Q: An aspartate sits beside a greasy leucine patch on one helix of the target, a type II toxin-antitoxin system RelE family toxin from Rothia nasimurium. Here are the sequences.

Target: MAYKVTLSRQAEKFLDRLLVGDRNSALDIHRALKELAENPRPIGSQKLEGSKNSYRIKVKVYRVLYRIDGDRIVVEVFKIGHRREVYRGL

Starting nanobody: QVQLVESGGGLVQAGGSLRLSCAASGLTYRPNLMGWFRQAPGKEREFVAAINSGGDTNYADSVKGRFTISRDNSKNTQYLQMNSLKPEDTAVYYCAALTLSKSNPADLYDYWGQGTQVTVSS

Predicted structure:
């Protein structure tokens, strides 16, 4: 029923730094991750252009990039970052 | 039951130093963030300092260069070293901790201590 949410090492480190630097935005991102566990395609989720199963959600100036693995019932958050930087190297 | 217990508060003269401690018990996981807030009479509670599990820190502008936060990861304990204290630092100081569930990182728990009084006399 609910998806398991996993975080890449980059996503974990970004959230740890954000917790200390901008606690309220980090809390907003955590609320969005909880929502992804219940619905991996929430309102405002957008498929990344040119991808098969990668998506993003917006939280303030931040972006959460994730993949949906429907077979394993997993949301794989592979990158979190500022909107100006998060898409580099994709 | 999770408990955060502050210690080290008290009365000190301006220019003096004080070290606050906060011990956390009953936590299933190591806190991702530990920190201090303070509240003076008639004022809103304000952020003082925070430290994450990796040792990154942040401070309110009013305490930068005077206060230092640290943590002992093995004991879920954090410390606030307060130097060059001013009467304006007089407040109840609250320890706080934020913990992410290891089984589901989307789950987040926020814990607070009861507070310890710091009084700085001129």
């Amino acid at each position: 029923m609910a998806y398991k949410v996993t975080l890449s090492r980059q996503a974990e480190k970004f959230l740890d730094r954000l917790l200390v630097g901008d606690r309220n935005s980090a809390l907003d991102i955590h609320r969005a991750l909880k929502e992804l566990a219940e619905n991996p395609r929430p309102i405002g989720s957008q498929k990344l252009e040119g991808s098969k199963n990668s998506y993003r959600i917006k939280v303030k100036v931040y972006r959460v990039l994730y993949r949906i693995d429907g077979d394993r019932i997993v949301v794989e958050v592979f990158k979190i970052g500022h909107r100006r930087e998060v898409y580099r190297g994709l | 039951q999770v408990q955060l217990v502050e210690s080290g508060g008290g009365l000190v003269q301006a220019g003096g130093s004080l070290r606050l401690s906060c011990a956390a018990s009953g936590l299933t996981y190591r806190p991702n963030l530990m920190g201090w807030f303070r509240q003076a009479p008639g004022k809103e509670r304000e952020f003082v300092a925070a430290i994450n599990s990796g040792g990154d820190t942040n401070y309110a502008d009013s305490v930068k260069g005077r206060f230092t936060i640290s943590r002992d990861n093995s004991k879920n304990t954090q410390y606030l070293q307060m130097n060059s204290l001013k009467p304006e630092d007089t407040a109840v100081y609250y320890c706080a901790a934020l913990t992410l569930s290891k089984s589901n990182p989307a789950d987040l728990y926020d814990y607070w201590g009861q507070g310890t009084q710091v009084t700085v006399s001129s």

How does the pair fit together?

A: The structures are models, so every effect on binding is a prediction. Numbering runs sequentially along each chain. The nanobody's CDR2 meets that aspartate, D16, and nearby V20, while CDR3 reaches the target's L7, H30 and K34. Each variant is compared with the reference, the best design so far.

Q: The first variant is S53R/D56E, in CDR2. S53 hydrogen-bonds to the target's D16, and D56 grazes its R17 and V20. What happens?

A: Predicted affinity is higher, and this becomes the reference. R53 forms a salt bridge with D16, and E56 forms one with R17. Longer side chains probably bring complementary charges within reach, though the credit cannot be divided.

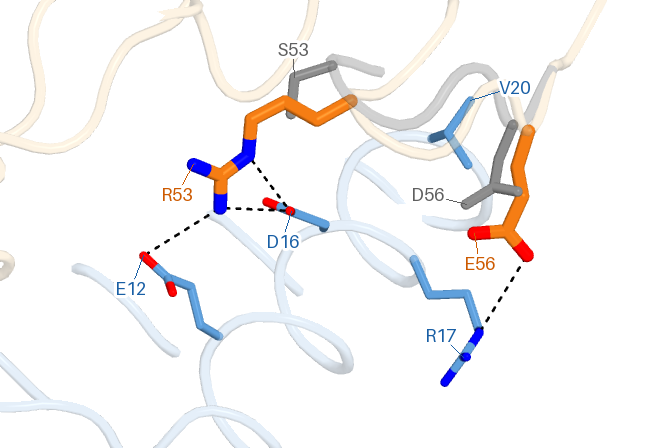
S53R/D56E near target E12, D16, R17 and V20, with old side chains gray, new ones orange and target residues blue. In every panel, a dashed line is a polar contact in that particular model; the text follows the consensus of the predictions, so the two can differ.

Q: What about S103G in CDR3, where the serine only brushes the target's K4?

A: It ranks lower. G103 has no steady contact, and the nanobody's D107 loses its salt bridge with target K34. Glycine may loosen the loop.

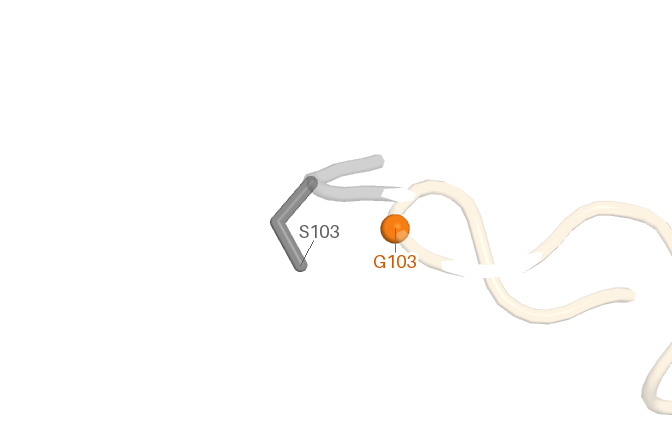
S103G, with no target residue close enough to draw.

Q: N58 lies against the target's V20 and hydrogen-bonds to its backbone. How does N58Y fare?

A: The predicted effect is strongly negative, with no reliable binding arrangement. A bulky ring probably cannot reproduce the small amide's close fit.

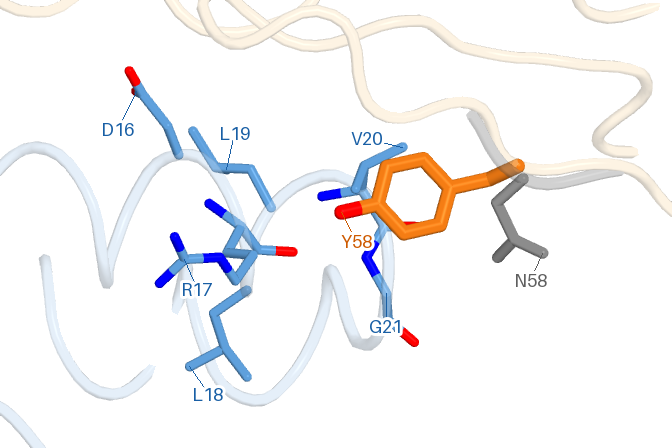
N58Y laid onto the reference pose, near target L19, V20 and G21.

Q: In R53H/A106D, R53 pairs with target D16, while A106 touches target V5, L33 and K34 and bonds to H30 through its backbone. The result?

A: The calculation strongly disfavors it and leaves the pose uncertain. Histidine is shorter and mostly neutral, and aspartate puts charge among hydrophobic groups. Either could be responsible.

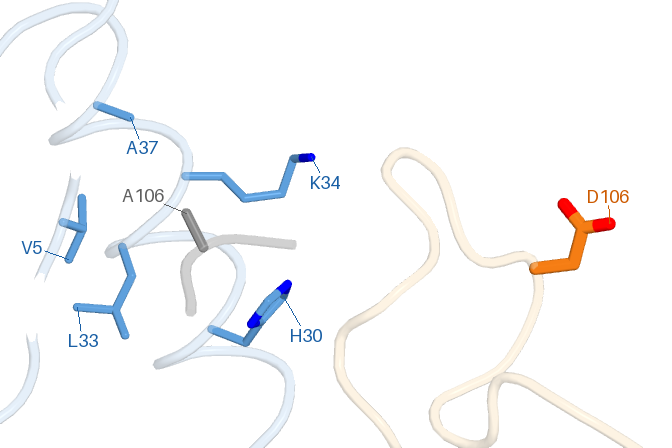
A106D laid onto the reference pose, near target V5, H30, L33 and K34.

Q: And L100I/P105V? These CDR3 residues rest on the target's H30 and L7, respectively.

A: This is expected to enhance affinity and is carried forward. I100 lightly contacts L15 and L19. V105 nestles against V5 and L7, with backbone hydrogen bonds to V5 and H30. The nanobody's N104 gains contact with K4, while its D107 loses the K34 salt bridge. Valine has the backbone NH that proline lacks, which may help it pair with the target's strand, but neither replacement is tested alone.

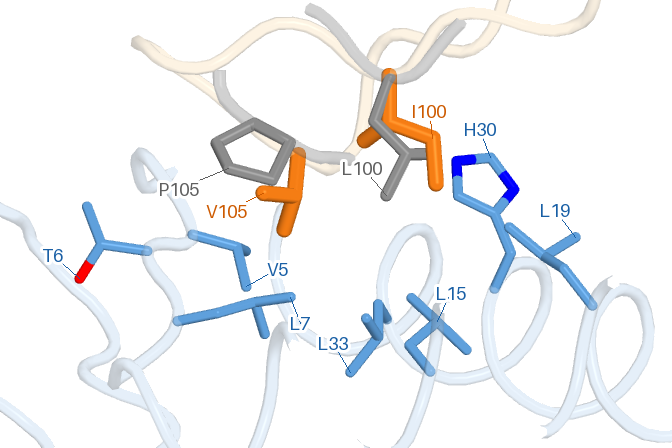
L100I/P105V near target V5, L7, L15, L19 and H30.

Q: R53 now bridges to target E12 and D16, while N104 touches K4 and hydrogen-bonds to V5's backbone. What does R53Y/N104D do?

A: Predicted affinity is much lower. Y53 only skims D16, and D104 only skims V5. Losing arginine's charge and asparagine's hydrogen-bond donor could both matter.

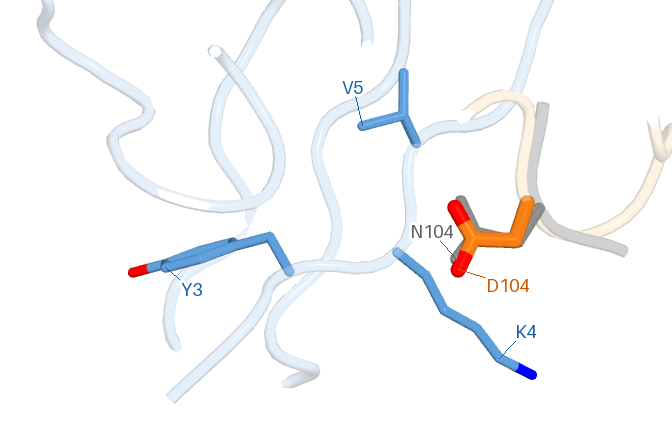
N104D near target Y3, K4 and V5.

Q: In CDR1, N32 hydrogen-bonds to the target's D16. What about N32T?

A: The variant ranks lower. T32 leans on target L19 instead, and the nanobody's L98 loses its contact there. Threonine seems too short to keep the bond to D16.

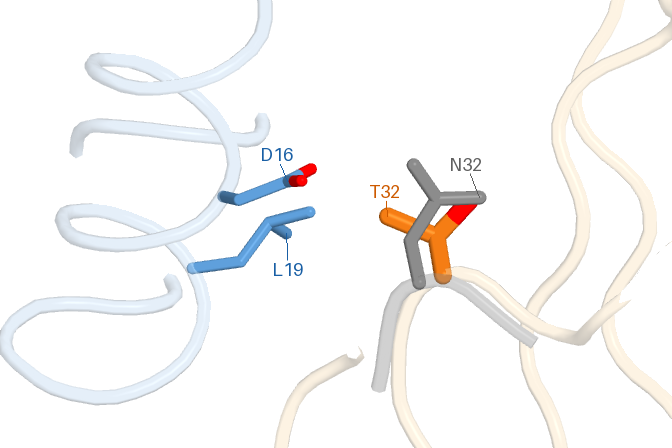
N32T near target D16 and L19.

Q: Consider N52F/S103P. N52 bonds to the backbone of target D16 and touches V20, while S103 grazes K4 and T6.

A: A large reduction in affinity is expected, and no dependable pose emerges. Phenylalanine cannot make the side-chain hydrogen bond, and proline may distort CDR3. Their effects cannot be separated.

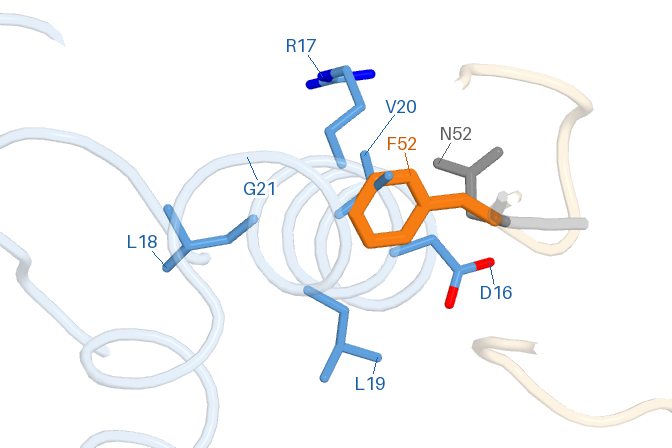
N52F laid onto the reference pose, near target D16, L19 and V20.

Q: L98 sits against target L19, and V105 contacts V5, L7 and H30. How does L98H/V105I compare?

A: It ranks far lower, without a trustworthy pose. Histidine may be too polar for L19, or isoleucine too large beside the strand.

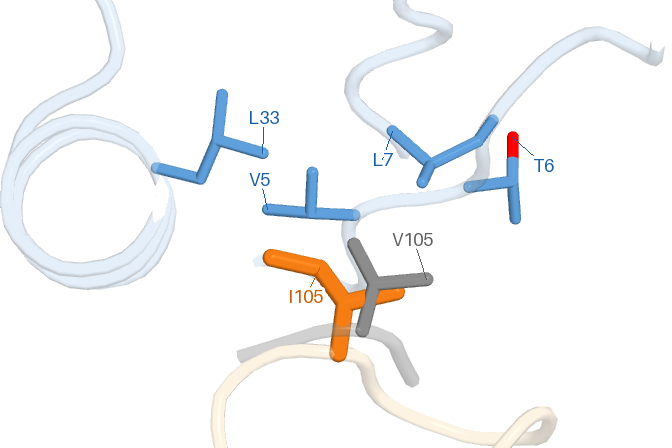
V105I near target V5, T6, L7 and L33.

Q: I51V/N52D changes a residue that brushes target V20, along with the asparagine bonded to D16's backbone. What follows?

A: The calculation strongly disfavors it and cannot settle the placement. Aspartate cannot donate a hydrogen bond as the amide does, and it brings negative charge near D16. That is a plausible cause, though I51V may contribute.

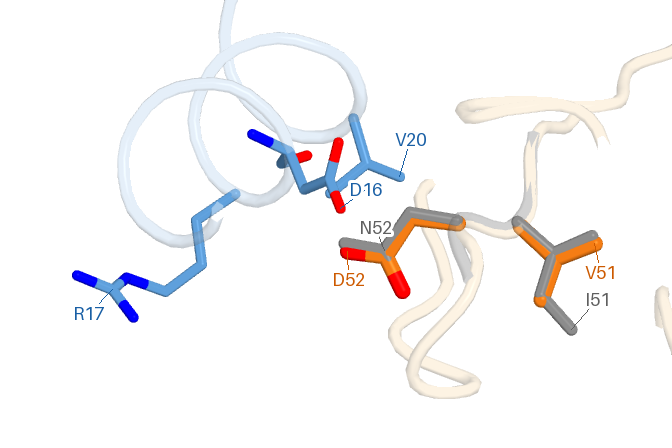
I51V/N52D laid onto the reference pose, near target D16, R17 and V20.

Q: The nanobody's own L33 covers target L19 and V20, and its T57 just reaches V20. What about L33D/T57I?

A: Predicted affinity is much lower, and the binding mode is unresolved. Burying a carboxylate against that greasy patch would be costly, although T57I could share the blame.

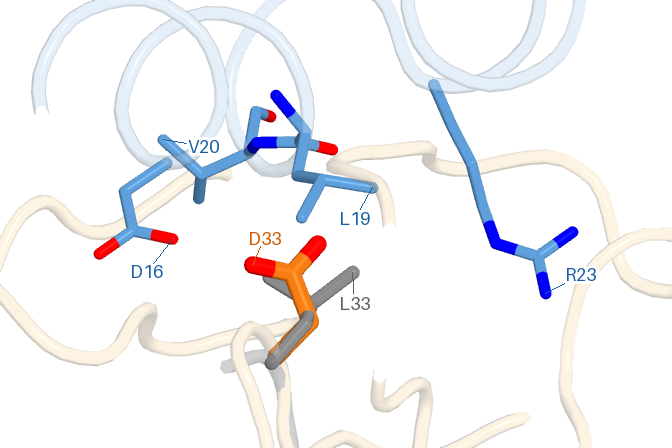
L33D laid onto the reference pose, near target D16, L19, V20 and R23.

Q: L108, in CDR3, lies against the target's H30. What does L108G do?

A: The predicted effect is positive, making this the reference. The G108 backbone hydrogen-bonds to target K34. The nanobody's I100 now presses against L15 and H30, and its framework F37 meets R23. It gives up the contact of its L33 with V20, the V105 bond to H30 and the D110 salt bridge with R23. Removing the side chain may let the loop settle differently.

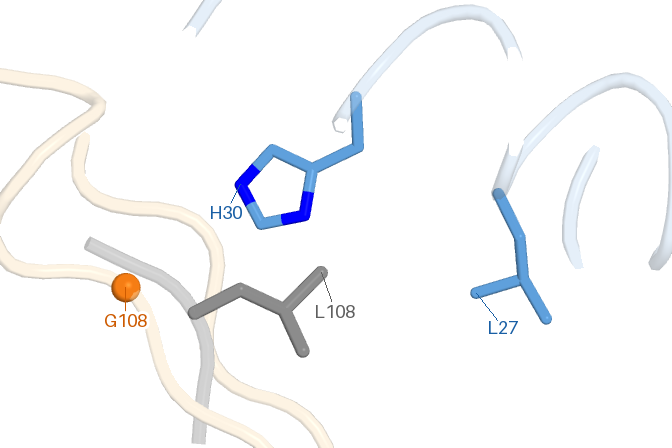
L108G near target L27 and H30.

Q: With I100 against target L15 and H30, and S101 grazing L7, how does I100M/S101A fare?

A: It ranks much lower. M100 keeps those partners and adds L19, while A101 has no lasting contact. The contacts do not explain so large a drop.

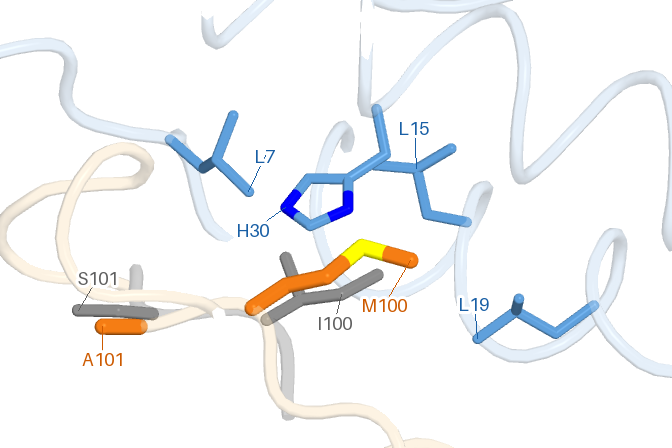
I100M/S101A near target L7, L15, L19 and H30.

Q: E56L/I100R alters the salt bridge to target R17 and the contact with L15 and H30. What is predicted?

A: Affinity is expected to fall sharply, and the model finds no convincing pose. Leucine cannot pair with R17's charge, and arginine may suit the hydrophobic surface at L15 poorly.

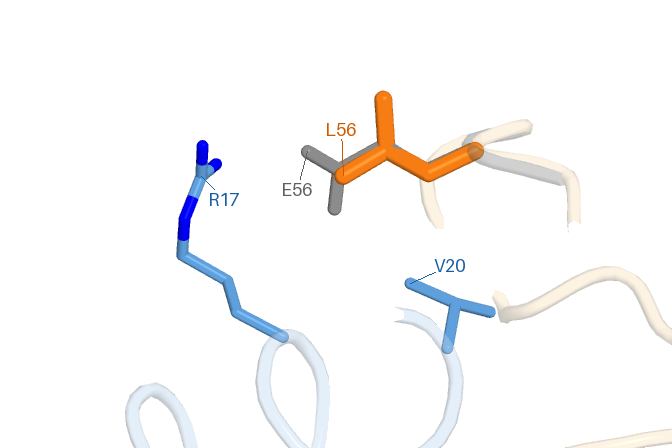
E56L laid onto the reference pose, near target R17 and V20.

Q: What about N32Y/E56D, where N32 bonds to target D16 and E56 pairs with R17?

A: This is strongly disfavored by the calculation, with the pose in doubt. Tyrosine may crowd the space by D16, while the shorter aspartate may fall short of R17.

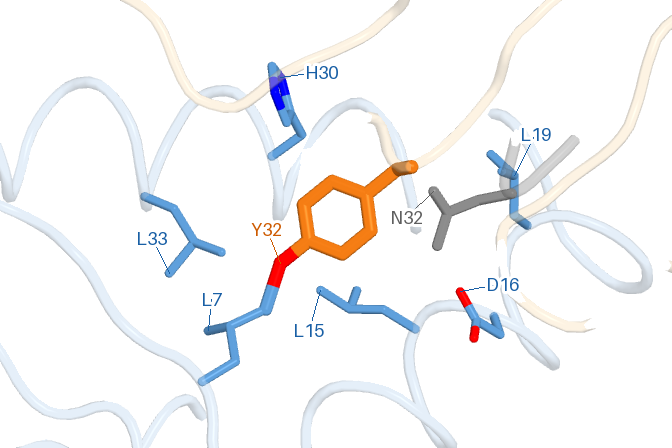
N32Y near target L15, D16 and L19.

Q: E56D/K102S also changes R17's partner. K102 touches target E12 and makes a backbone-to-backbone hydrogen bond with L7. The outcome?

A: Predicted affinity is about the same, so the reference stays. D56 loses the salt bridge and merely brushes V20, while S102 keeps the L7 bond. The R17 bridge therefore looks dispensable, which points toward N32Y as the problem in the previous variant.

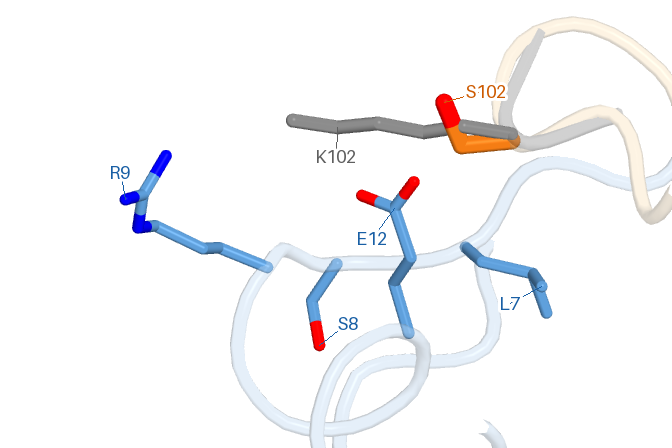
K102S near target L7, S8, R9 and E12.

Q: R53Y/L98D changes the arginine paired with target E12 and D16, and the leucine on L19. How does it rank?

A: Far lower, with no credible pose. It removes a positive charge facing acidic residues and puts a negative one by a leucine, and either might be costly.

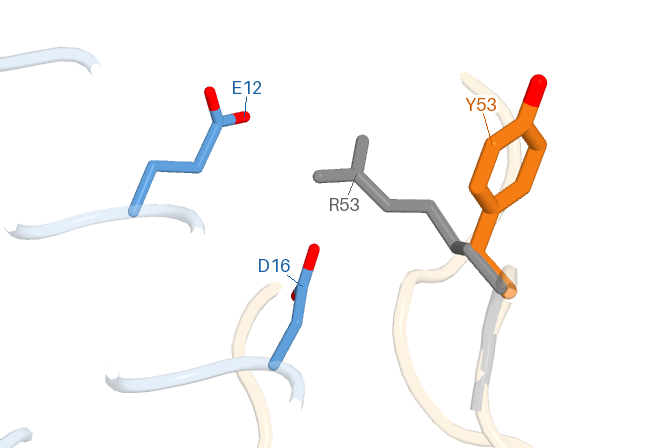
R53Y laid onto the reference pose, near target E12 and D16.

Q: What does K102R do, given the lysine's contact with target E12 and backbone bond to L7?

A: The ranking is essentially unchanged, and the reference is kept. R102 retains both, adds a hydrogen bond to L7's backbone and touches R9. The nanobody's N32 also bonds to E12. Since serine is tolerated too, the backbone probably matters most here.

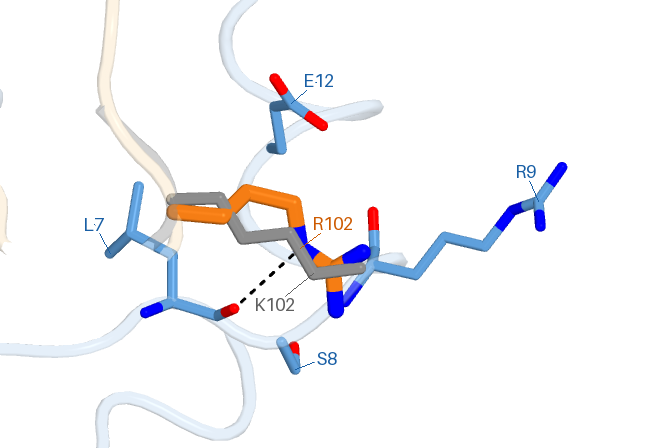
K102R near target L7, R9 and E12.

Q: N104 rests on target K4 and hydrogen-bonds to V5's backbone. What about N104G?

A: The predicted effect is large and negative. G104 hardly contacts either residue. The nanobody also loses V105's backbone bond to V5, I100's contact with L15 and F37's with R23, though N52 gains contact with D16. Asparagine apparently helps hold CDR3 along the strand.

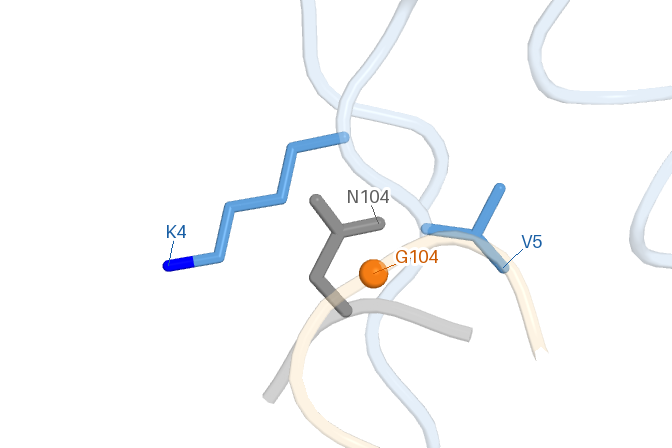
N104G near target K4 and V5.

Q: Which design ranks highest overall?

A: The one carrying S53R/D56E/L100I/P105V/L108G. Its predicted affinity is far higher than the starting design's, and its interface is modeled with confidence.

Final nanobody: QVQLVESGGGLVQAGGSLRLSCAASGLTYRPNLMGWFRQAPGKEREFVAAINRGGETNYADSVKGRFTISRDNSKNTQYLQMNSLKPEDTAVYYCAALTISKSNVADGYDYWGQGTQVTVSS

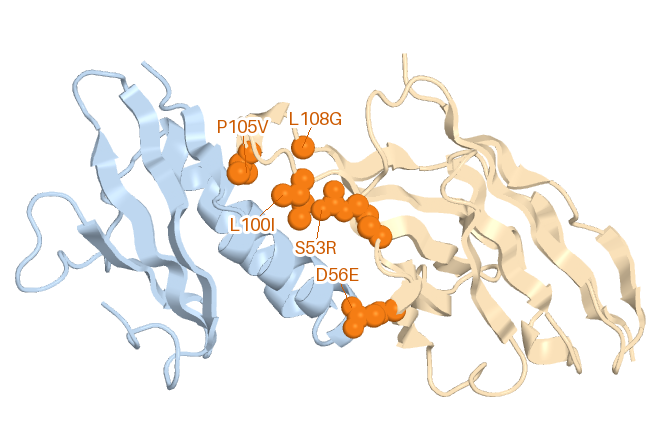
The final complex, with the target pale blue, the nanobody pale orange and side chains that differ from the start as orange spheres.

Q: What does this target want from a binder?

A: Around the target's E12, D16 and V20, the predictions favor a positive arginine at nanobody position 53 and small hydrogen-bonding amides at 32, 52 and 58. They favor aliphatic residues at 33, 98 and 100 over the target's L15, L19 and H30. Along its strand from K4 to L7, they favor backbone pairing through 102 and 105, with asparagine at 104 and valine at 105. Glycine is preferred to leucine at 108, while the side chains at 56 and 102 appear more negotiable.

The predictions argue against aromatic rings in place of those amides, charges on the hydrophobic patch, loss of the positive charge at 53, and glycine at 103 or 104. Only the preferences at 32, 58, 103, 104 and 108 are backed by single replacements, so the rest are less certain.